# Supplementary Note: Paired Replacements in a Minibinder for a STAS/SEC14 Domain-Containing Protein

The target is a STAS/SEC14 domain-containing protein from Cytophagales.

Target sequence: MTEFEVLADTPKYSIKLNPEVPCLMIKWRGDMESESYRQALNDTIVWMKERQISKIINDDRKIKKGLAPKDQKWAMGDWLERALEAGYQSMAIIEERDFFKRFPATQLSAMTRMHFQGLVKIEYFSTVKAAEEWIKVA

Starting binder sequence: MLAEIKKQLEELLAKVEASPKKFPEAITLVRQLLAHIEALEGEGNPDDDNPFVRRYSMFAFMLTTYWERNQ

Structure prediction before any mutation:
Amino acid sequence: MTEFEVLADTPKYSIKLNPEVPCLMIKWRGDMESESYRQALNDTIVWMKERQISKIINDDRKIKKGLAPKDQKWAMGDWLERALEAGYQSMAIIEERDFFKRFPATQLSAMTRMHFQGLVKIEYFSTVKAAEEWIKVA
Amino acid sequence: MLAEIKKQLEELLAKVEASPKKFPEAITLVRQLLAHIEALEGEGNPDDDNPFVRRYSMFAFMLTTYWERNQ
């Protein structure tokens, strides 16, 4: 299979289903705007329930303006609570290689482990391949 | 935004260090994040939409929330 099912494709993001893991694969593009961001994440809860998916690959490499603090708080509160009820377990986050030159993956992982305390597993990667390999066993 | 995040983390560090309960990993992570912020300031003081500024804001929120939950 050379192409995954496309669940959403908008100017701001795409969501694809990788049936081999299985997982949702989200790719963000451009400026992170509250309406499109929250719509995308709300849709992931629907698909996690309908397709019995617990894992997300989140590709941040094409983001230009980062997510506003209010949306960060919403995602870690309201969305996370509903996602956990839908079976959410883990996320692989893909960042550009230059990001890790400033902020090592080990420090990123330690901060997320401290915050989430085992409720979800979150790890950071510079390639899709590494993210896919990790998320299969996460 | 970067100056505000830095001030929030400096205040958080003082609280964590003064706590009778020990949080050595939290101290380490706050100090690491402060060092990243200081390095970014030295590079020309980026605006609030910079992806690093936004991520540092997120981690400051995460560390603060961790501290508040463990009082």
């Amino acid at each position: 299979m050379t192409e995954f099912e496309v669940l959403a494709d908008t100017p701001k993001y795409s969501i694809k289903l990788n049936p081999e893991v299985p997982c949702l694969m989200i790719k963000w593009r451009g400026d992170m705007e509250s309406e499109s961001y929250r719509q995308a994440l709300n849709d992931t809860i629907v698909w996690m329930k309908e397709r019995q998916i617990s894992k997300i690959i989140n590709d941040d490499r094409k983001i230009k303006k980062g997510l506003a603090p209010k949306d960060q708080k919403w995602a870690m509160g309201d969305w996370l609570e509903r996602a956990l009820e839908a079976g959410y377990q883990s996320m692989a986050i893909i960042e550009e290689r230059d990001f890790f030159k400033r902020f090592p993956a080990t420090q990123l992982s330690a901060m997320t482990r401290m915050h989430f305390q085992g409720l979800v597993k979150i790890e950071y990667f510079s390639t899709v391949k590494a993210a896919e390999e990790w998320i299969k066993v996460a | 935004m970067l100056a505000e995040i830095k001030k929030q983390l400096e205040e958080l560090l003082a609280k964590v260090e003064a706590s009778p309960k020990k949080f050595p990993e939290a101290i380490t992570l706050v100090r690491q994040l402060l060092a990243h912020i200081e390095a970014l300031e030295g590079e020309g003081n980026p605006d609030d939409d910079n992806p690093f500024v936004r991520r540092y804001s997120m981690f400051a929120f995460m560390l603060t929330t961790y501290w508040e939950r463990n009082q």

The structures and binding effects described here all come from computation; none has been measured.

**Trial 1.** The replacements are aspartate in place of Glu43 and tryptophan in place of Asp49, made in the starting design. The result is a far poorer predicted binder, and the starting design stays the best design so far. In that design, Glu43, on the binder's second helix, forms a salt bridge with target Arg102, and Asp49, in the loop before the third helix, packs on target Lys65 and pairs with its charge. The variant gives no reliable modelled complex, so its new contacts cannot be read. Tryptophan has no charge to offer Lys65, which may contribute.

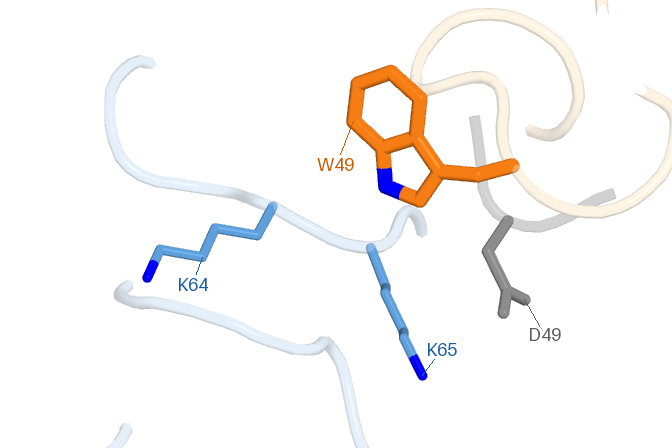
Tryptophan in place of binder Asp49 (new side chain orange, old one gray), laid onto the earlier design's pose, with target Lys64 and Lys65 in blue. The close-ups each come from a single predicted structure, whose polar contacts are dashed; a bond that most other predictions lack is treated as absent in the text.

**Trial 2.** Threonine in place of Glu43 is combined with asparagine in place of Arg55. Predicted binding is reduced, and the pair is not kept. Thr43 makes no lasting contact with the target, so the salt bridge to Arg102 is gone. On the third helix, Arg55 forms salt bridges with target Asp60 and Glu95 and packs on Phe99; Asn55 loses both charge pairs but touches Phe99 and Phe103. Leaving the charge of Arg102 without its partner at position 43 is a likely contributor, though the two replacements are not separated.

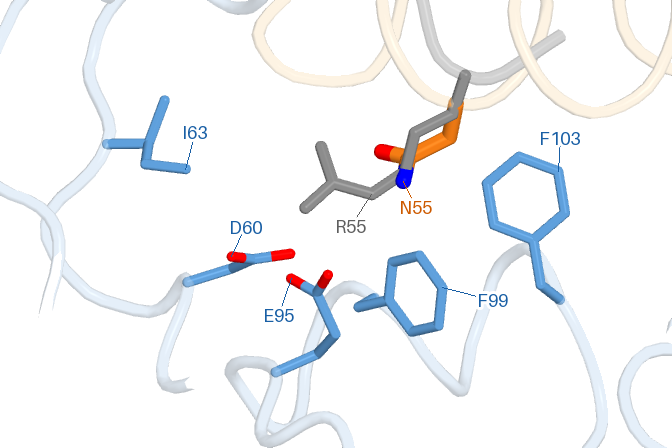
Asparagine in place of binder Arg55, with target Asp60, Ile63, Glu95, Phe99 and Phe103.

**Trial 3.** Here glutamine stands in place of Leu33 and phenylalanine in place of Thr65. Computed binding goes down sharply, and the best design so far is unchanged. Leu33, on the second helix, packs on target Phe103, while Thr65, on the third, packs on His115. Again the model settles on no dependable complex, so nothing can be said about the new contacts. Putting a polar side chain against the greasy ring of Phe103 probably costs something, but the larger side chain at position 65 could matter as well.

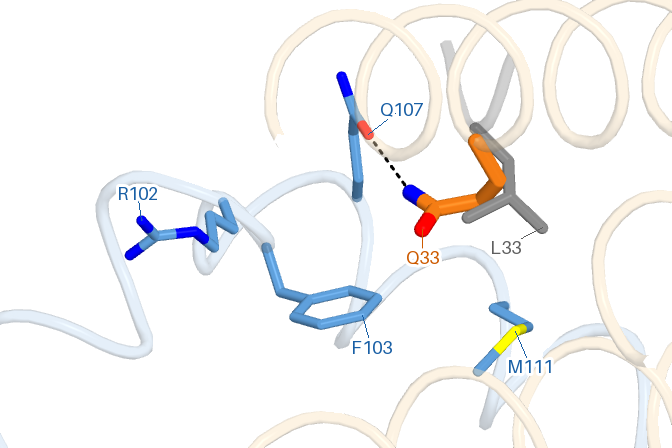
Glutamine in place of binder Leu33, with target Arg102, Phe103, Gln107 and Met111.

**Trial 4.** Glutamine in place of His36 and glutamate in place of Asn45 give a design that ranks higher, and it becomes the best design so far. His36, on the second helix, hydrogen-bonds to the backbone of target Arg102 and to Gln107, and packs on Phe103. Gln36 keeps both hydrogen bonds and gives up the packing. Position 45, in the loop, has no lasting target contact before or after. Binder Phe52 and Arg55 now reach Phe103, while Leu33 no longer does. These mixed shifts do not clearly explain the gain.

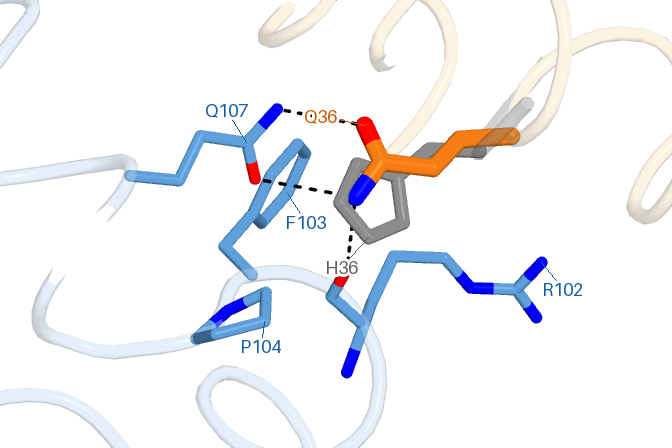
Glutamine in place of binder His36, with target Arg102, Phe103, Pro104 and Gln107.

**Trial 5.** With phenylalanine in place of Leu40 and serine in place of Arg54, the binder is expected to be stronger, and both replacements are carried forward. Leu40, on the second helix, makes only marginal contact with target Arg102; Phe40 packs on it properly. At the start of the third helix, Arg54 bonds to the backbone of Gly66 and packs on Gly66 and Pro69. Ser54 still packs on Gly66, and its side chain hydrogen-bonds to the backbone of Leu67 and to Gln72. The backbone hydrogen bond from position 54 to Gln72 persists. The fuller contact at position 40 may help, but the pair is tested only together.

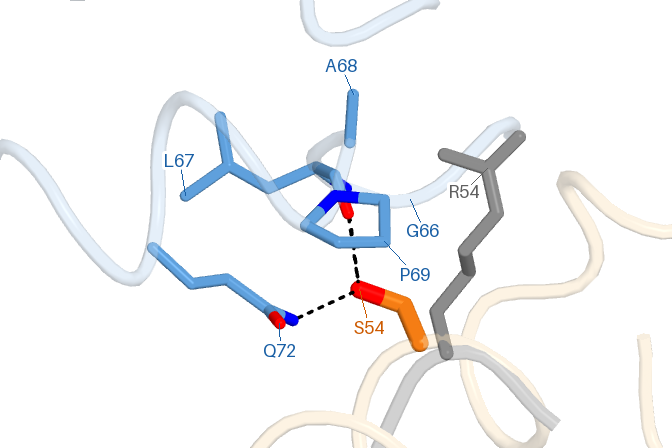
Serine in place of binder Arg54, with target Gly66, Leu67, Ala68, Pro69 and Gln72.

**Trial 6.** Tyrosine in place of Leu29 and methionine in place of Phe59 make a poorer predicted binder, so neither is retained. Tyr29, on the second helix, packs on target Ala110, Met111 and Met114, just as Leu29 does. Phe59, in the middle of the third helix, packs on Phe103, Leu108 and Met111; Met59 keeps the last two but loses Phe103. Elsewhere, the salt bridge between binder Glu25 and target Arg113 disappears. Methionine has no aromatic ring to set against Phe103, a plausible part of the loss.

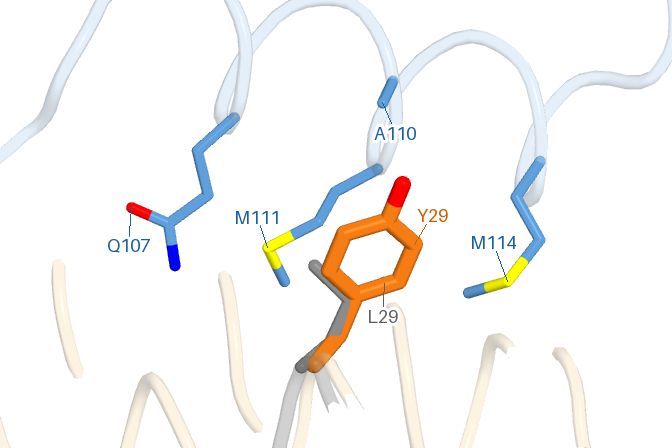
Tyrosine in place of binder Leu29, with target Gln107, Ala110, Met111 and Met114.

**Trial 7.** Next come tyrosine in place of Gln36 and histidine in place of Pro51. The variant ranks lower and is set aside. Tyr36 packs on target Phe103, Pro104 and Gln107, but both hydrogen bonds made by Gln36 are lost. At the start of the third helix, Pro51 packs on Lys64; His51 instead touches Ile63 and Phe99 and hydrogen-bonds to Glu95. The salt bridge from Glu25 to Arg113 is also missing. The added packing at position 36 apparently does not make up for the lost polar contacts, although His51 may share the blame.

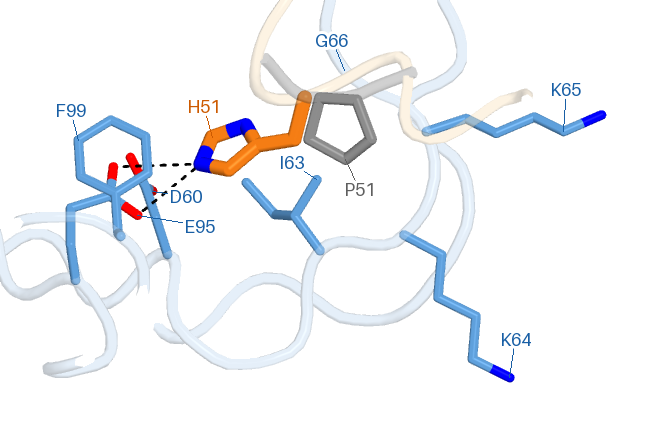
Histidine in place of binder Pro51, with target Asp60, Ile63, Lys64, Lys65, Gly66, Glu95 and Phe99.

**Trial 8.** Histidine in place of Arg55 and tryptophan in place of Phe61 leave predicted binding essentially unchanged, and the best design so far stands. His55 loses the salt bridges to target Asp60 and Glu95 but still packs on Phe99 and Phe103. Trp61, further along the same helix, keeps the contacts of Phe61 with Lys73 and Met76 and adds His115. The larger aromatic surface at position 61 may offset the lost charge pairs; the trial cannot show whether it does.

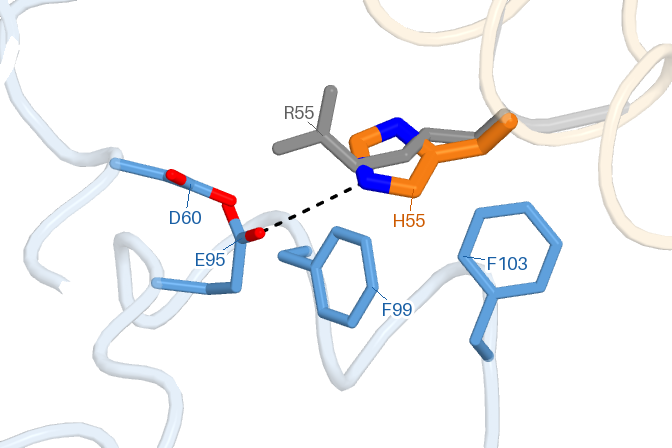
Histidine in place of binder Arg55, with target Asp60, Glu95, Phe99 and Phe103.

**Trial 9.** The replacements are tyrosine in place of Phe40 and alanine in place of Asp49. Computed binding goes down, and neither is adopted. Tyr40 packs on target Arg102 as Phe40 does. Ala49 still touches Lys65 and keeps the backbone-to-backbone hydrogen bond with Gly66, but it cannot form the salt bridge with Lys65. That missing charge pair is the clearest change in the contacts and a reasonable explanation.

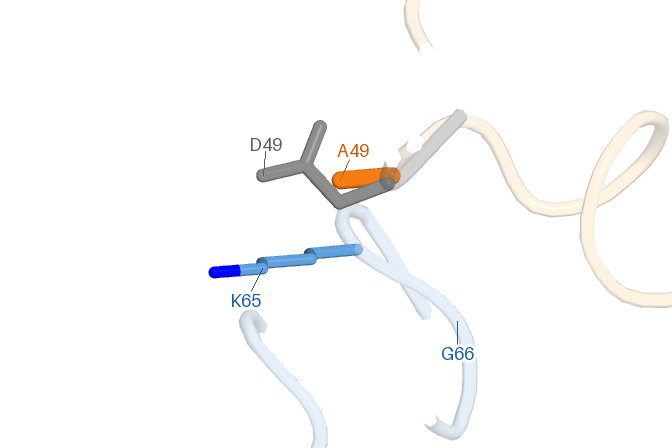
Alanine in place of binder Asp49, with target Lys65 and Gly66.

**Trial 10.** Phenylalanine in place of Tyr56 and tyrosine in place of Phe61 yield a better predicted binder, which becomes the best design so far. Both positions lie on the third helix. Tyr56 packs on target Phe103; Phe56 does too, and also touches Arg102. Tyr61 keeps the contacts of Phe61 with Lys73 and Met76. Elsewhere, Leu33 gains Met111 and Gln36 gains Phe103, while Arg55 loses its salt bridge with Asp60. A less polar ring at position 56 may suit the greasy surface of Phe103, though Tyr61 could also contribute.

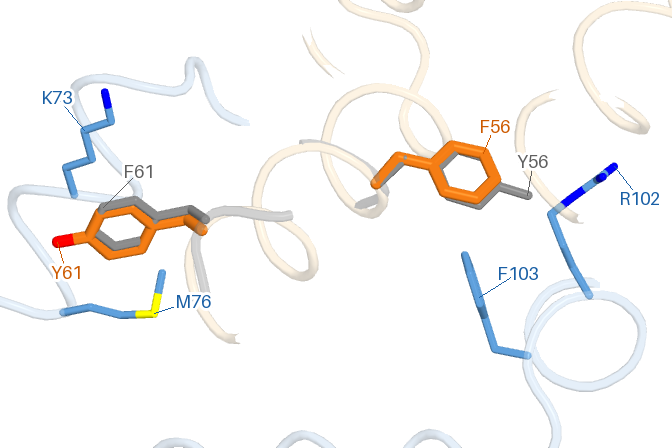
Phenylalanine in place of binder Tyr56 and tyrosine in place of Phe61, with target Lys73, Met76, Arg102 and Phe103.

**Trial 11.** Lysine replaces Ala18 and asparagine replaces Phe52. Predicted binding is improved, and both changes are carried forward. Position 18, on the first helix, has no lasting target contact with either residue. Phe52, near the start of the third helix, packs on target Phe99, Arg102 and Phe103, whereas Asn52 only grazes the last two. Binder Gln32 also loses Gln107, and the backbone hydrogen bond from Met58 to Gln72 goes. The interface therefore shrinks while the ranking rises, and the contacts do not explain why.

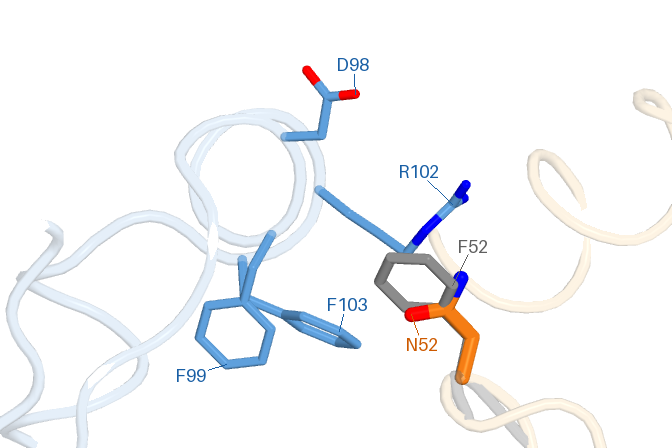
Asparagine in place of binder Phe52, with target Asp98, Phe99, Arg102 and Phe103.

**Trial 12.** Tyrosine in place of Phe56, restoring the original residue, is paired with lysine in place of Tyr66. The outcome is a far weaker expected binder, and the pair is rejected. Tyr56 still packs on target Phe103. Near the end of the third helix, Lys66 packs on Met114 as Tyr66 does and adds a hydrogen bond to Gln117. Away from these sites, Glu25 loses its salt bridge with Arg113 and Leu33 loses Met111. A charged side chain may suit the greasy Met114 less well than an aromatic one, but that alone hardly accounts for so large a drop.

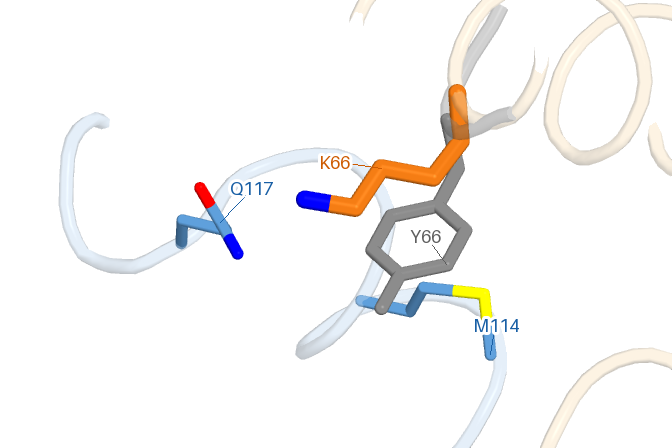
Lysine in place of binder Tyr66, with target Met114 and Gln117.

**Trial 13.** Proline in place of Asn52 and leucine in place of Tyr66 rank much lower than the best design so far, which is kept. Pro52 packs on target Arg102, and Leu66 still packs on Met114. Arg55 regains its salt bridge with Asp60, while Leu33 loses Met111 and the side chain of Ser54 loses its hydrogen bond to the backbone of Leu67. The direct contacts look adequate, so they do not explain the size of the fall. Proline fits poorly within many helices, which may be relevant at position 52.

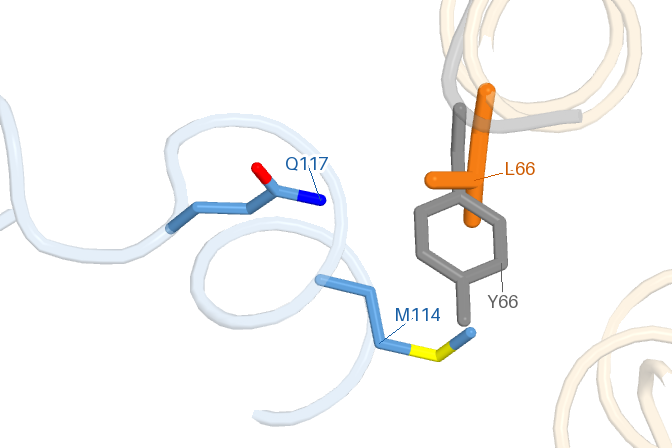
Leucine in place of binder Tyr66, with target Met114 and Gln117.

**Trial 14.** Histidine in place of Phe59 and valine in place of Arg69 give a poorer predicted binder, and the best design so far remains. His59 packs on target Phe103 and Met111 but loses Leu108. Near the end of the third helix, the side chain of Arg69 hydrogen-bonds to the backbone of His115; Val69 makes no lasting contact. Valine's side chain cannot form hydrogen bonds, so this loss probably contributes, alongside whatever histidine costs at position 59.

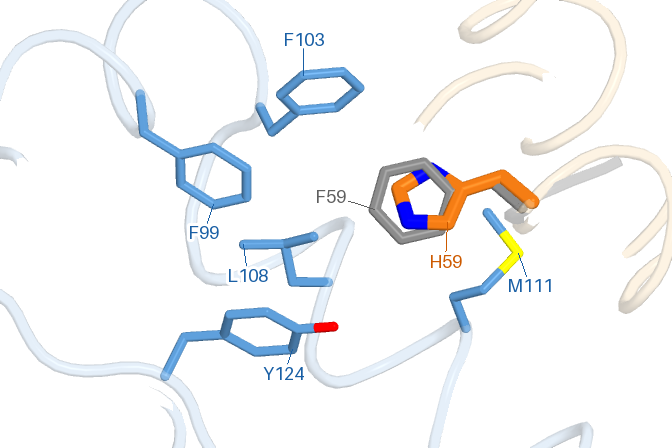
Histidine in place of binder Phe59, with target Phe99, Phe103, Leu108, Met111 and Tyr124.

**Trial 15.** With valine in place of Phe40 and glutamate in place of Asn52, computed binding stays about level, and neither replacement is carried forward. Val40 still packs on target Arg102. Glu52 packs on the same arginine and forms a salt bridge with it, where Asn52 makes only slight contact. The new charge pair may compensate for the smaller side chain at position 40, but the two effects cannot be told apart.

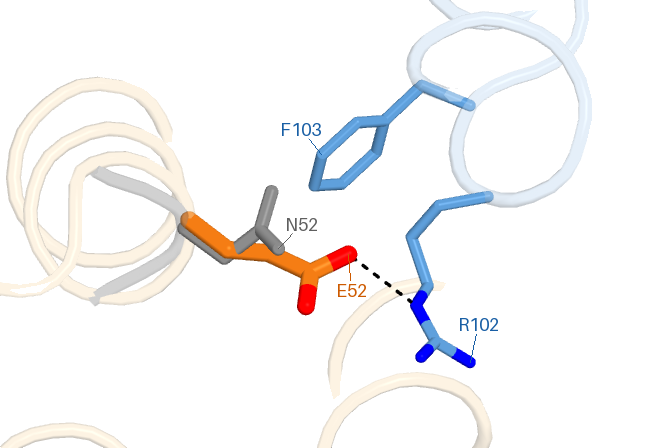
Glutamate in place of binder Asn52, with target Arg102 and Phe103.

**Trial 16.** Tyrosine in place of Glu25 and isoleucine in place of Phe59 make computed binding fall steeply, and the variant is dropped. Glu25, on the second helix, forms a salt bridge with target Arg113 and packs on Met114; Tyr25 loses both and packs on Ala110. Ile59 retains all three partners of Phe59: Phe103, Leu108 and Met111. The lost charge pair with Arg113 is a likely contributor, though isoleucine's lack of a ring cannot be excluded.

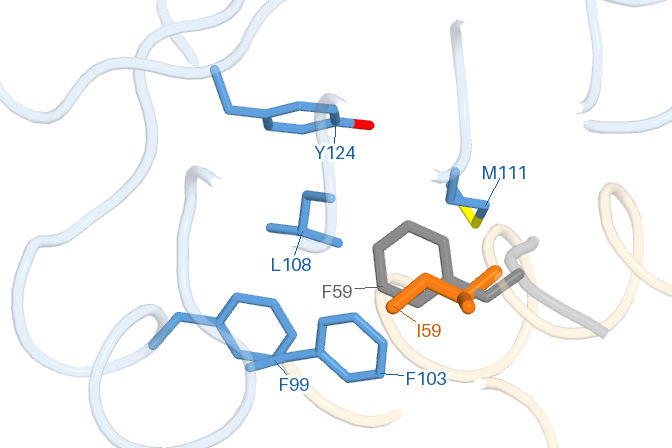
Isoleucine in place of binder Phe59, with target Phe99, Phe103, Leu108, Met111 and Tyr124.

**Trial 17.** Tryptophan in place of Ser54 and tyrosine in place of Phe59 produce a much poorer predicted binder, and the best design so far is again unchanged. Trp54 packs on target Gly66, Leu67 and Gln72 and keeps the backbone hydrogen bond to Gln72, but the side-chain hydrogen bonds of Ser54 are gone. Tyr59 touches the same three residues as Phe59. Exchanging a small polar side chain for a bulky one at position 54 is a plausible cause, with the added hydroxyl at position 59 also in play.

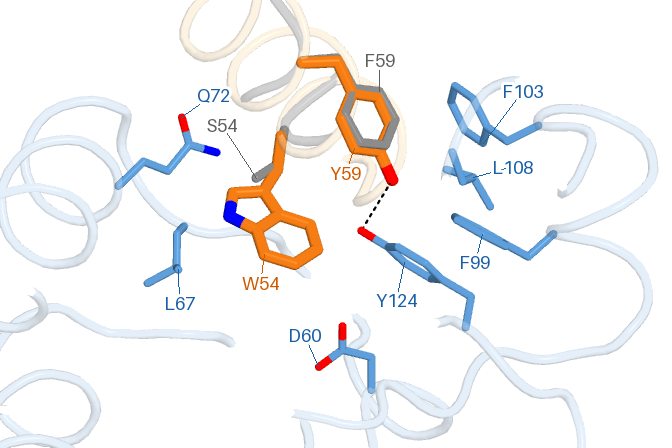
Tryptophan in place of binder Ser54 and tyrosine in place of Phe59, with target Asp60, Leu67, Gln72, Phe99, Phe103, Leu108 and Tyr124.

The overall best is the design from trial 11, which combines the replacements of trials 4, 5, 10 and 11 and is a far better predicted binder than the starting design.

Final binder sequence: MLAEIKKQLEELLAKVEKSPKKFPEAITLVRQLLAQIEAFEGEGEPDDDNPNVSRFSMFAYMLTTYWERNQ

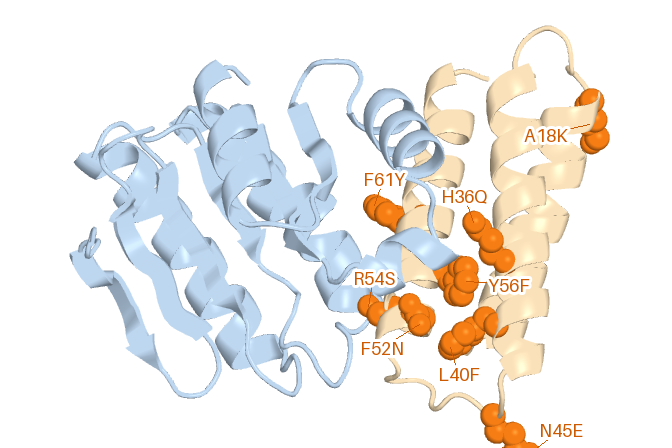
The whole final complex, with the target in pale blue, the binder in pale orange, and the side chains that differ from the starting design as orange spheres.

What the predictions favor for this target is a greasy center framed by charge pairs. At the center, Phe59 packs on target Phe103, Leu108 and Met111; methionine, histidine, isoleucine and tyrosine there all appear in losing trials, though always beside a second replacement. Phenylalanine at position 56 and leucine at position 33 suit the same greasy region, and Tyr66 covers Met114, where lysine and leucine both accompany large losses. Around this center, acidic side chains answer the target's basic ones: Glu25 with Arg113, Glu43 with Arg102, and Asp49 with Lys65. Glutamine at position 36, serine at position 54 and arginine at position 69 supply hydrogen bonds. An aromatic residue at position 61 holds Lys73 and Met76.

Some positions look more forgiving. Histidine at position 55 and valine at position 40 each occur in a trial with little net change, and position 52 does not need its original phenylalanine. The predictions advise against removing the acidic partners, placing polar residues in the greasy center, or putting bulk at position 54. Because every trial changes two residues at once, these remain leanings rather than isolated effects.